The binder covered a surface of β-strands and adjoining loops on a T9SS type A sorting domain-containing protein from Verrucomicrobiaceae. It was a 63-residue miniprotein with two helices and, between them, a strand that ran along the target's sheet.

Target sequence: MSSSHAILPHPNLRRTLTMALLWLFAASLPLAANPERQAEHAVLYLAGQYEPEGFDFRSDIWQRDLNPNVGKAVRIQMFKGNDYRICVAVPPQSGVQIEAHLLDTTGKKIEQLIQTTEGSWGSVLHVKPPATGVYMLTIRRSGGAEITIPCSMISGYK

Starting binder: SEDEELREFDKELKEKGAPVQEYDFPKDLSEEELQKELKEVIKELEAEMREKFREFRERKRRQ

Predicted structure:
């Protein structure tokens, strides 16, 4: 006989299940949204995979139109000692493919692990900066449809 | 320490809604060409932020 009522559930288990269900539900809603909301939801989907590991993603979401003939470079202040996740996405069903890289304070690529989604609509960069300073995130087309599309970026650290 | 002051400065910039600095570049730049071009941009940004950080530290010392 199993009689559990959700008046006073175990906080960690209920919180974990609620977060997972919310993410699944939220991931299905953007399919009907305009491209700007689709890009926003896509980058939050990527970031959401790291929040359980303790990454703090409460920074503003950056969003700009990505023209097929132009790449974007974005300034990111980073601090030595932090472990970063930098998430970038376009709408997953747009047919647009992107790539992203991080340059250090001397303009050179730094050591970074890049995880790219199937279909290359999004990427997550794993970075432990070797020095406190200004970094540049480069985002450009790597293939796919030749259309202008919104691109979103969010970063987090622990 | 300087690192702690820099973290406070960065936090203040975010709270005040400082604009995100960004640049467009032509898609056809080789990776080497892009790194060279952005190296100068990064140098200018570092100098600008260094000056603003000095102003922040001066304001804090006068409090």

All structures and binding outcomes described here came from computation rather than measurement. Each trial edited the template, meaning the best binder up to that point.

## Trial 1: E46→Q

Carrying E46→Q, the modelled complex appeared more stable than with the starting binder. In the second helix, E46 had rested against the target's T105 and V134. Glutamine lay against G133 and V134 and hydrogen-bonded to the V134 backbone. A neutral amide is cheaper to shield from water than a carboxylate, which probably suited this partly nonpolar site. The variant became the template.

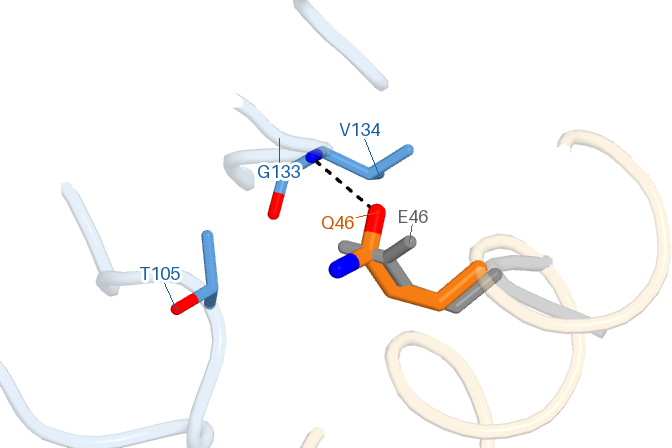
E46→Q near the target's T105, G133 and V134, with the old side chain gray, the new one orange and target residues blue. Each close-up shows one of several predicted models, with close polar atoms joined by dashes; the discussion ignores those that don't recur across predictions.

## Trial 2: R7→N and K39→Y

With R7→N and K39→Y, predicted binding became much worse. In the first helix, R7 had leaned on the target's F79 and hydrogen-bonded to N82 and the K80 backbone, whereas the shorter asparagine made no lasting contact. In the second helix, tyrosine settled against the target's T106, which K39 had only grazed. The lost reach at position 7 was a plausible cause, though the edits were not separated. Neither was kept.

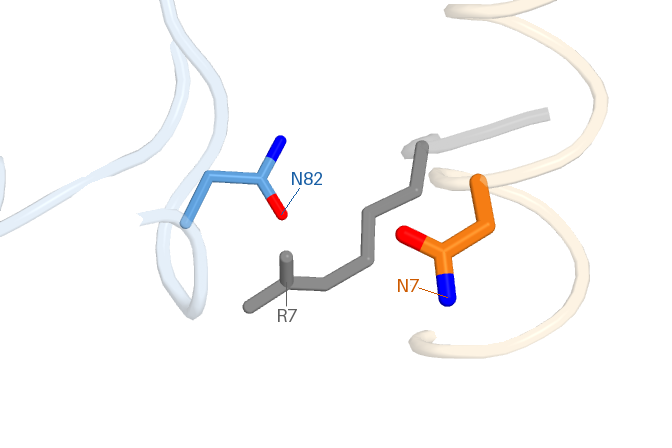
R7→N near the target's N82, with the old binder superimposed on the new pose.

## Trial 3: K39→L

Incorporating K39→L alone reduced predicted affinity. Like tyrosine, leucine made closer contact with the target's T106, while binder Q35 lost a hydrogen bond to the target's K109 backbone. The contacts did not clearly explain the decline, although a hydrophobic group may have been poorly suited to this polar loop. K39 stayed.

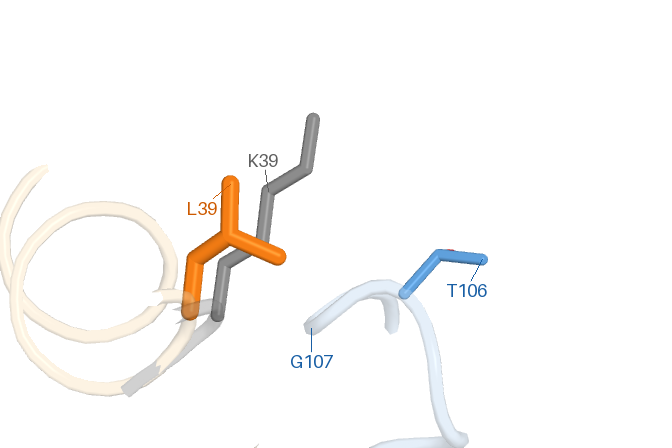
K39→L beside the target's T106 and G107.

## Trial 4: Y23→M and F25→Y

The variant with Y23→M and F25→Y was predicted to bind less strongly than the template. Both strand positions kept their backbone hydrogen bonds, to the target's A73 and G71 respectively. Methionine lost the contact Y23 had made with the target's M136. Y25 retained phenylalanine's contacts with the target's G71, K72, A73, T138 and R140, and added a hydrogen bond to R140. Either edit could have been responsible, and both were dropped.

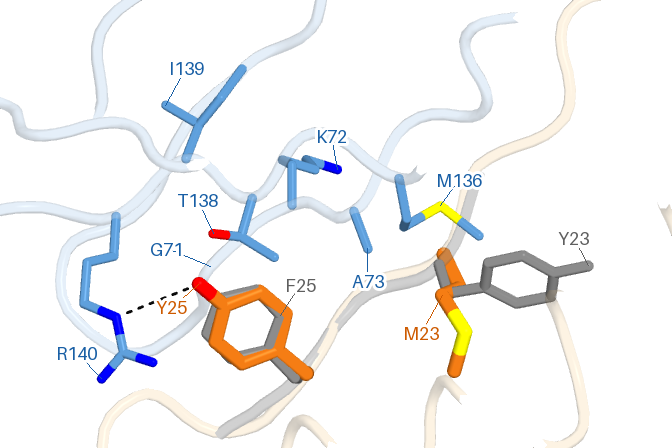
Y23→M and F25→Y among the target's G71, A73, M136, T138 and R140.

## Trial 5: L6→Y and L45→A

Introducing L6→Y and L45→A gave looser binding in the model. In the first helix, tyrosine extended leucine's contact with the target's F79 to include Q77 and T132. In the second, alanine still touched the target's R75 and V134, but offered far less nonpolar surface than L45. Poorer filling there may have outweighed any gain, or the tyrosine itself may have fitted badly. The template was unchanged.

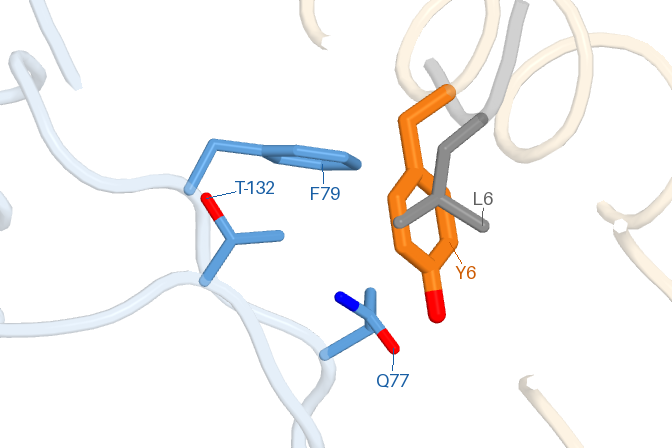
L6→Y beside the target's Q77, F79 and T132.

## Trial 6: Y23→L

The computed effect of Y23→L on binding was detrimental. Leucine preserved the backbone pairing and rested against the target's A73 but, like methionine, lost contact with M136. This suggested that the long, flat tyrosine ring covered that part of the sheet better than an aliphatic chain could. Y23 was retained.

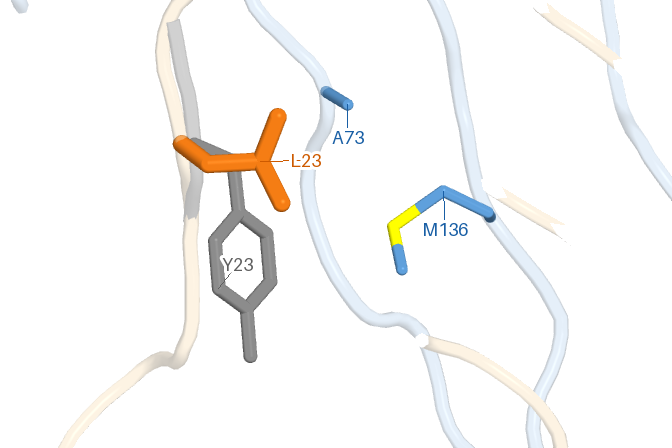
Y23→L near the target's A73 and M136.

## Trial 7: R7→Y and E22→D

Carrying R7→Y and E22→D, the predicted complex appeared about as stable as the template's. Tyrosine gave up arginine's hydrogen bonds but stayed against the target's F79 and formed a hydrogen bond to Y157. On the binder's strand, aspartate kept glutamate's hydrogen bond to the target's W62 and salt bridge with R64, and also touched V74. Both replacements seemed to preserve what mattered, but neither was adopted.

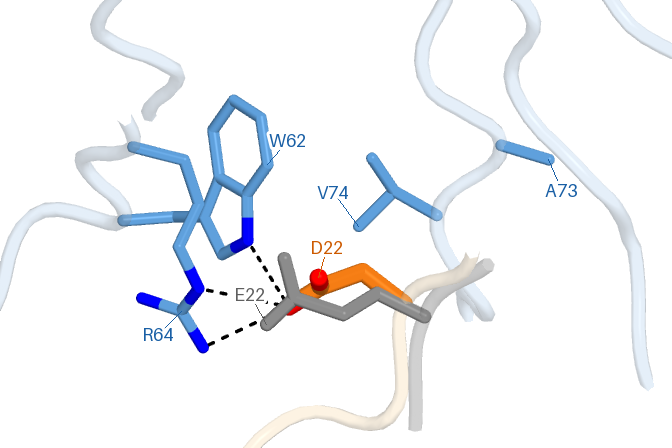
E22→D near the target's W62, R64 and V74.

## Trial 8: D10→F

When it came to D10→F, predicted binding got much worse. Phenylalanine met the same target residues from the first helix as aspartate had, Q77 and F79. Elsewhere, binder V20 lost contact with the target's W62, and binder Q21 lost its side-chain hydrogen bond to the target's R75. The bulky ring may have displaced the neighboring loop, although the contacts alone did not account for so large a decline. D10 stayed.

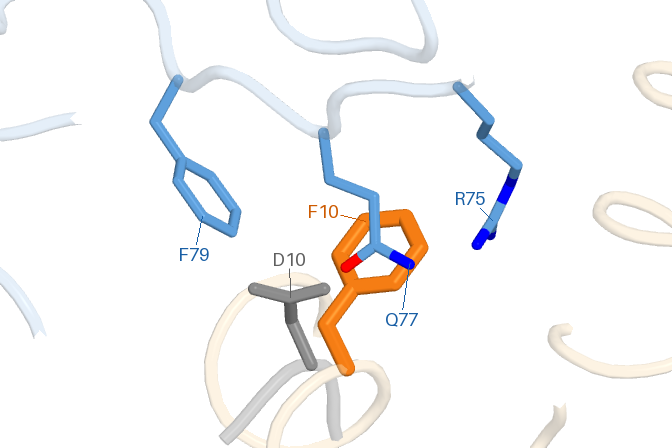
D10→F beside the target's R75, Q77 and F79.

## Trial 9: R7→V

Incorporating R7→V lowered predicted affinity. Valine held none of arginine's contacts with the target's F79, K80 and N82, and binder D10 lost touch with the target's Q77. Together with the asparagine and tyrosine variants, this suggested that position 7 needed enough length to reach F79. The edit was discarded.

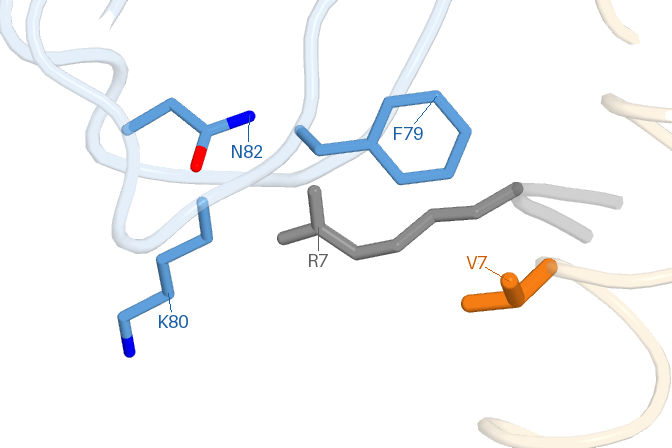
R7→V near the target's F79, K80 and N82.

## Trial 10: S30→Q and M49→Q

The variant with S30→Q and M49→Q was predicted to bind more strongly than the template. In the loop before the second helix, S30 had only brushed the target's R140, and glutamine found no stable partner. Within that helix, M49 had scarcely reached the target's R75 and Q77, whereas Q49 hydrogen-bonded to Q77. Pairing these amides offered the more visible explanation, but neither edit was tested alone. Both joined E46→Q in the new template.

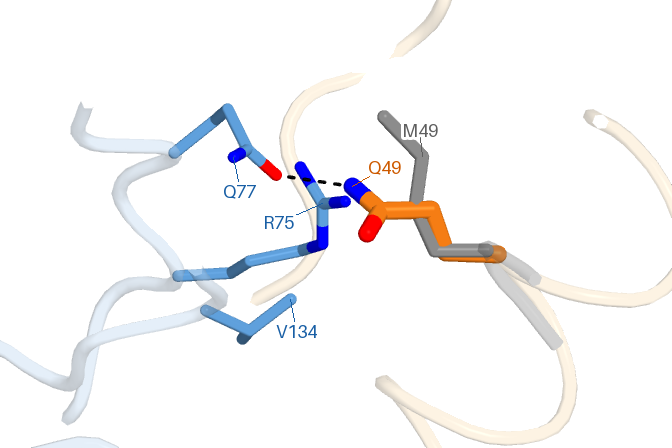
M49→Q near the target's R75, Q77 and V134.

## Trial 11: L34→M

Introducing L34→M loosened the modelled binding. Both side chains lay against the target's T138, but nearby in the second helix, E31 lost its packing against the target's K109, and Q35 no longer met the target's L103. Branched leucine may have seated this end of the helix better than flexible methionine did. L34 was kept.

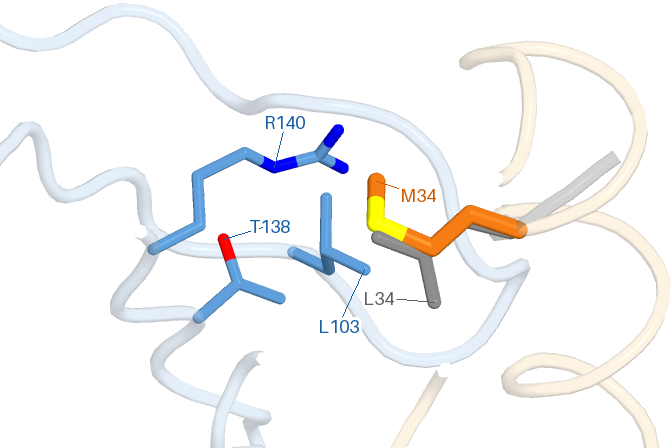
L34→M among the target's L103, T138 and R140.

## Trial 12: Q35→L

The computed effect of Q35→L was roughly neutral. Leucine took over glutamine's contact with the target's L103, which binder I42 now also touched. However, the backbones of binder K27 and L29 lost their hydrogen bonds to the target's R140, and binder L34 moved off the target's T138. A better hydrophobic match may have been offset by these losses. The template remained as it was.

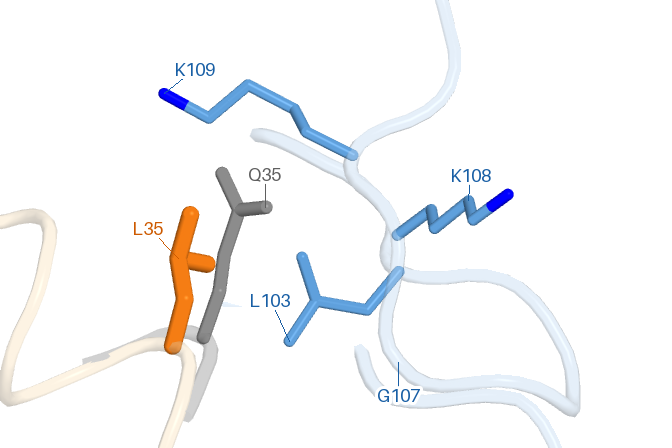
Q35→L near the target's L103 and the loop from G107 to K109.

## Trial 13: D24→L and K27→Y

Carrying D24→L and K27→Y, the modelled complex appeared less stable than the template's. Strand residue D24 had formed a salt bridge with the target's K72, and loop residue K27 with the target's E146. Both replacements gave up that pairing and gained contact with the target's V70, while position 27 kept its backbone bonds to N69 and R140. Binder E22 also lost its hold on the target's W62. These exposed sites may have preferred polar groups, but the loss could not be assigned to one edit. Both were dropped.

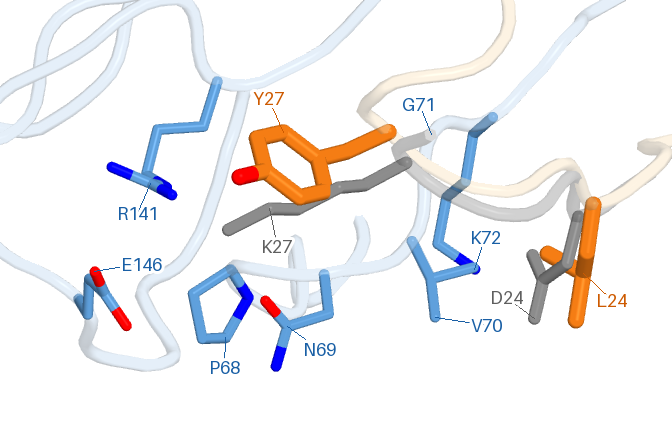
D24→L and K27→Y near the target's N69, V70, K72 and E146.

## Trial 14: D24→N

With D24→N, predicted binding stayed about where it was. Asparagine still lay against the target's K72 and replaced the salt bridge with a hydrogen bond. A polar partner for this lysine therefore seemed sufficient, even without a negative charge. D24 remained in the template.

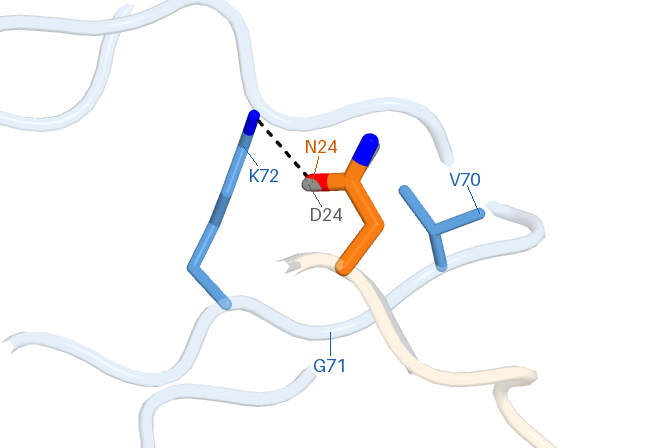
D24→N beside the target's V70, G71 and K72.

## Trial 15: L6→D and K27→V

Incorporating L6→D and K27→V sharply reduced predicted affinity. Aspartate put a charge against the target's F79, where leucine had offered a nonpolar surface. The first helix also lost the contacts of R7 with the target's F79 and K80, and of D3 with the target's T132. Valine kept the backbone bonds of position 27 and touched the target's V70 and R140, but could not pair with E146. Disruption around F79 was a plausible cause, though valine may have contributed. Neither edit was kept.

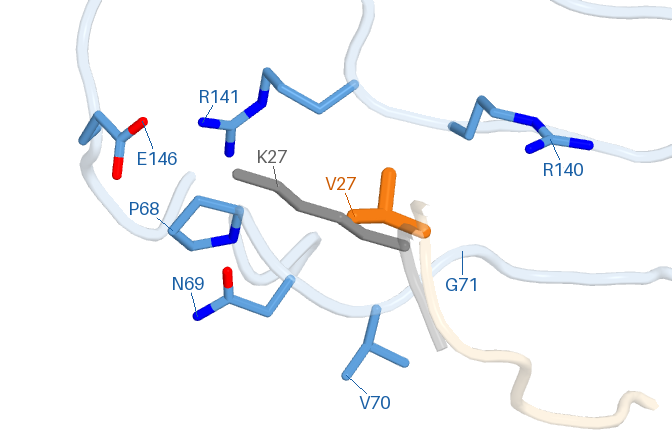
K27→V near the target's N69, V70, R140 and E146.

## Trial 16: R7→M and Q46→M

The variant with R7→M and Q46→M was predicted to bind about as strongly as the template. M7 lost the hydrogen bond to the target's K80 backbone but still reached F79. Q46, which in this template no longer hydrogen-bonded to the target's V134, had simply rested against it, and M46 touched both V134 and T105. Unless opposing effects cancelled, length mattered more than charge at position 7, and another neutral side chain could serve at 46. The salt bridge from binder K27 to the target's E146 also disappeared, suggesting that it was dispensable. The edits were not adopted.

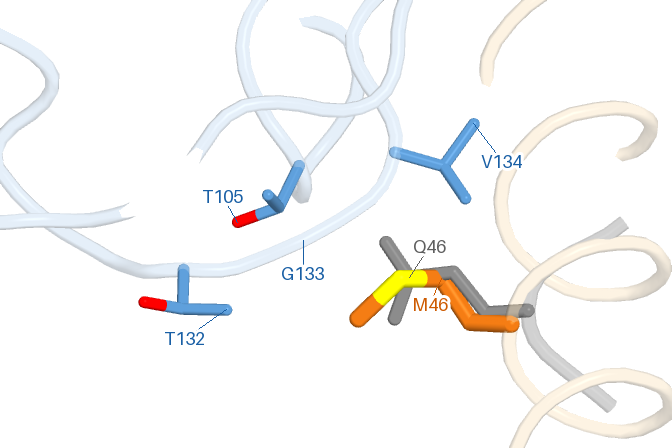
Q46→M near the target's T105, G133 and V134.

## Trial 17: E22→D

Introducing E22→D by itself left predicted binding essentially steady. As before, aspartate maintained the hydrogen bond to the target's W62 and the salt bridge with R64, and added contact with V74. Either acidic side chain appeared able to reach these partners. E22 was retained.

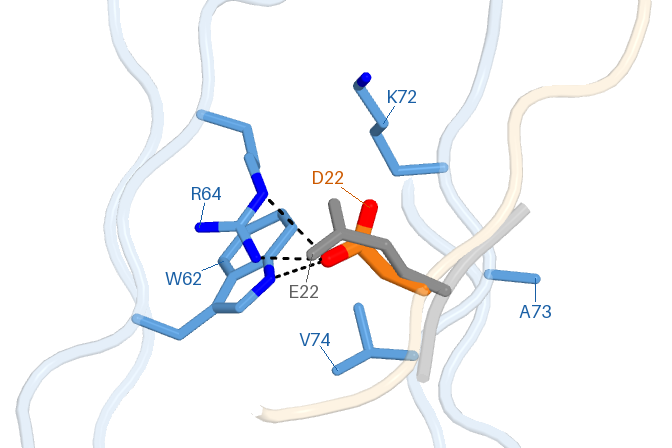
E22→D beside the target's W62, R64 and V74.

## The final design

The best design came from trial 10 and carried S30→Q, E46→Q and M49→Q. It was predicted to bind far better than the starting binder, with an interface modelled with confidence.

Final binder: SEDEELREFDKELKEKGAPVQEYDFPKDLQEEELQKELKEVIKELQAEQREKFREFRERKRRQ

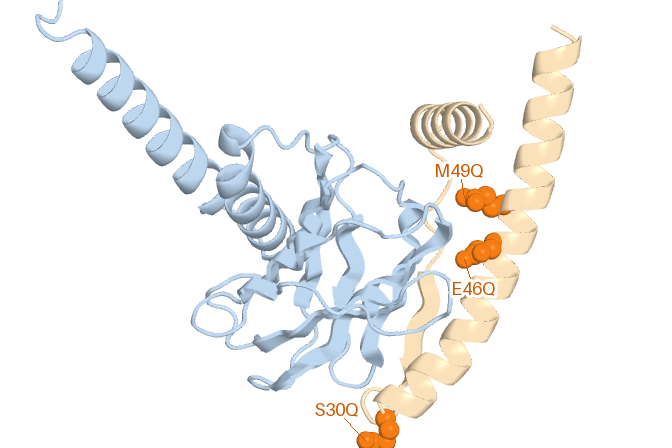
The whole final complex, with the target pale blue, the binder pale orange and the side chains that differ from the start as orange spheres.

The predictions favored a binder whose backbone, from Q21 to K27, paired with the target's R75, A73, G71 and N69. Along this stretch they favored tyrosine at 23 to reach the target's M136, either acid at 22 for W62 and R64, and a polar group at 24 for K72. Binder F25 lay against the sheet and R140, and its only replacement was tested in a pair.

In the first helix, the predictions favored covering the target's F79 with leucine at 6 and a long side chain at 7, beside the small D10. In the second, binder L34, L38, I42 and L45 supplied nonpolar surface across the target's T138, A73, L103, M136 and V134, although 38 and 42 were never varied. A neutral residue at 46 was preferred beside the target's V134, and glutamine at 49 plausibly helped by engaging Q77.

The predictions disfavored short side chains at binder position 7, a bulky ring at 10, aliphatic replacements at 23, methionine at 34 and leucine at 39. On the weaker evidence of paired edits, they also argued against aspartate at 6, alanine at 45 and hydrophobic residues at 24 and 27.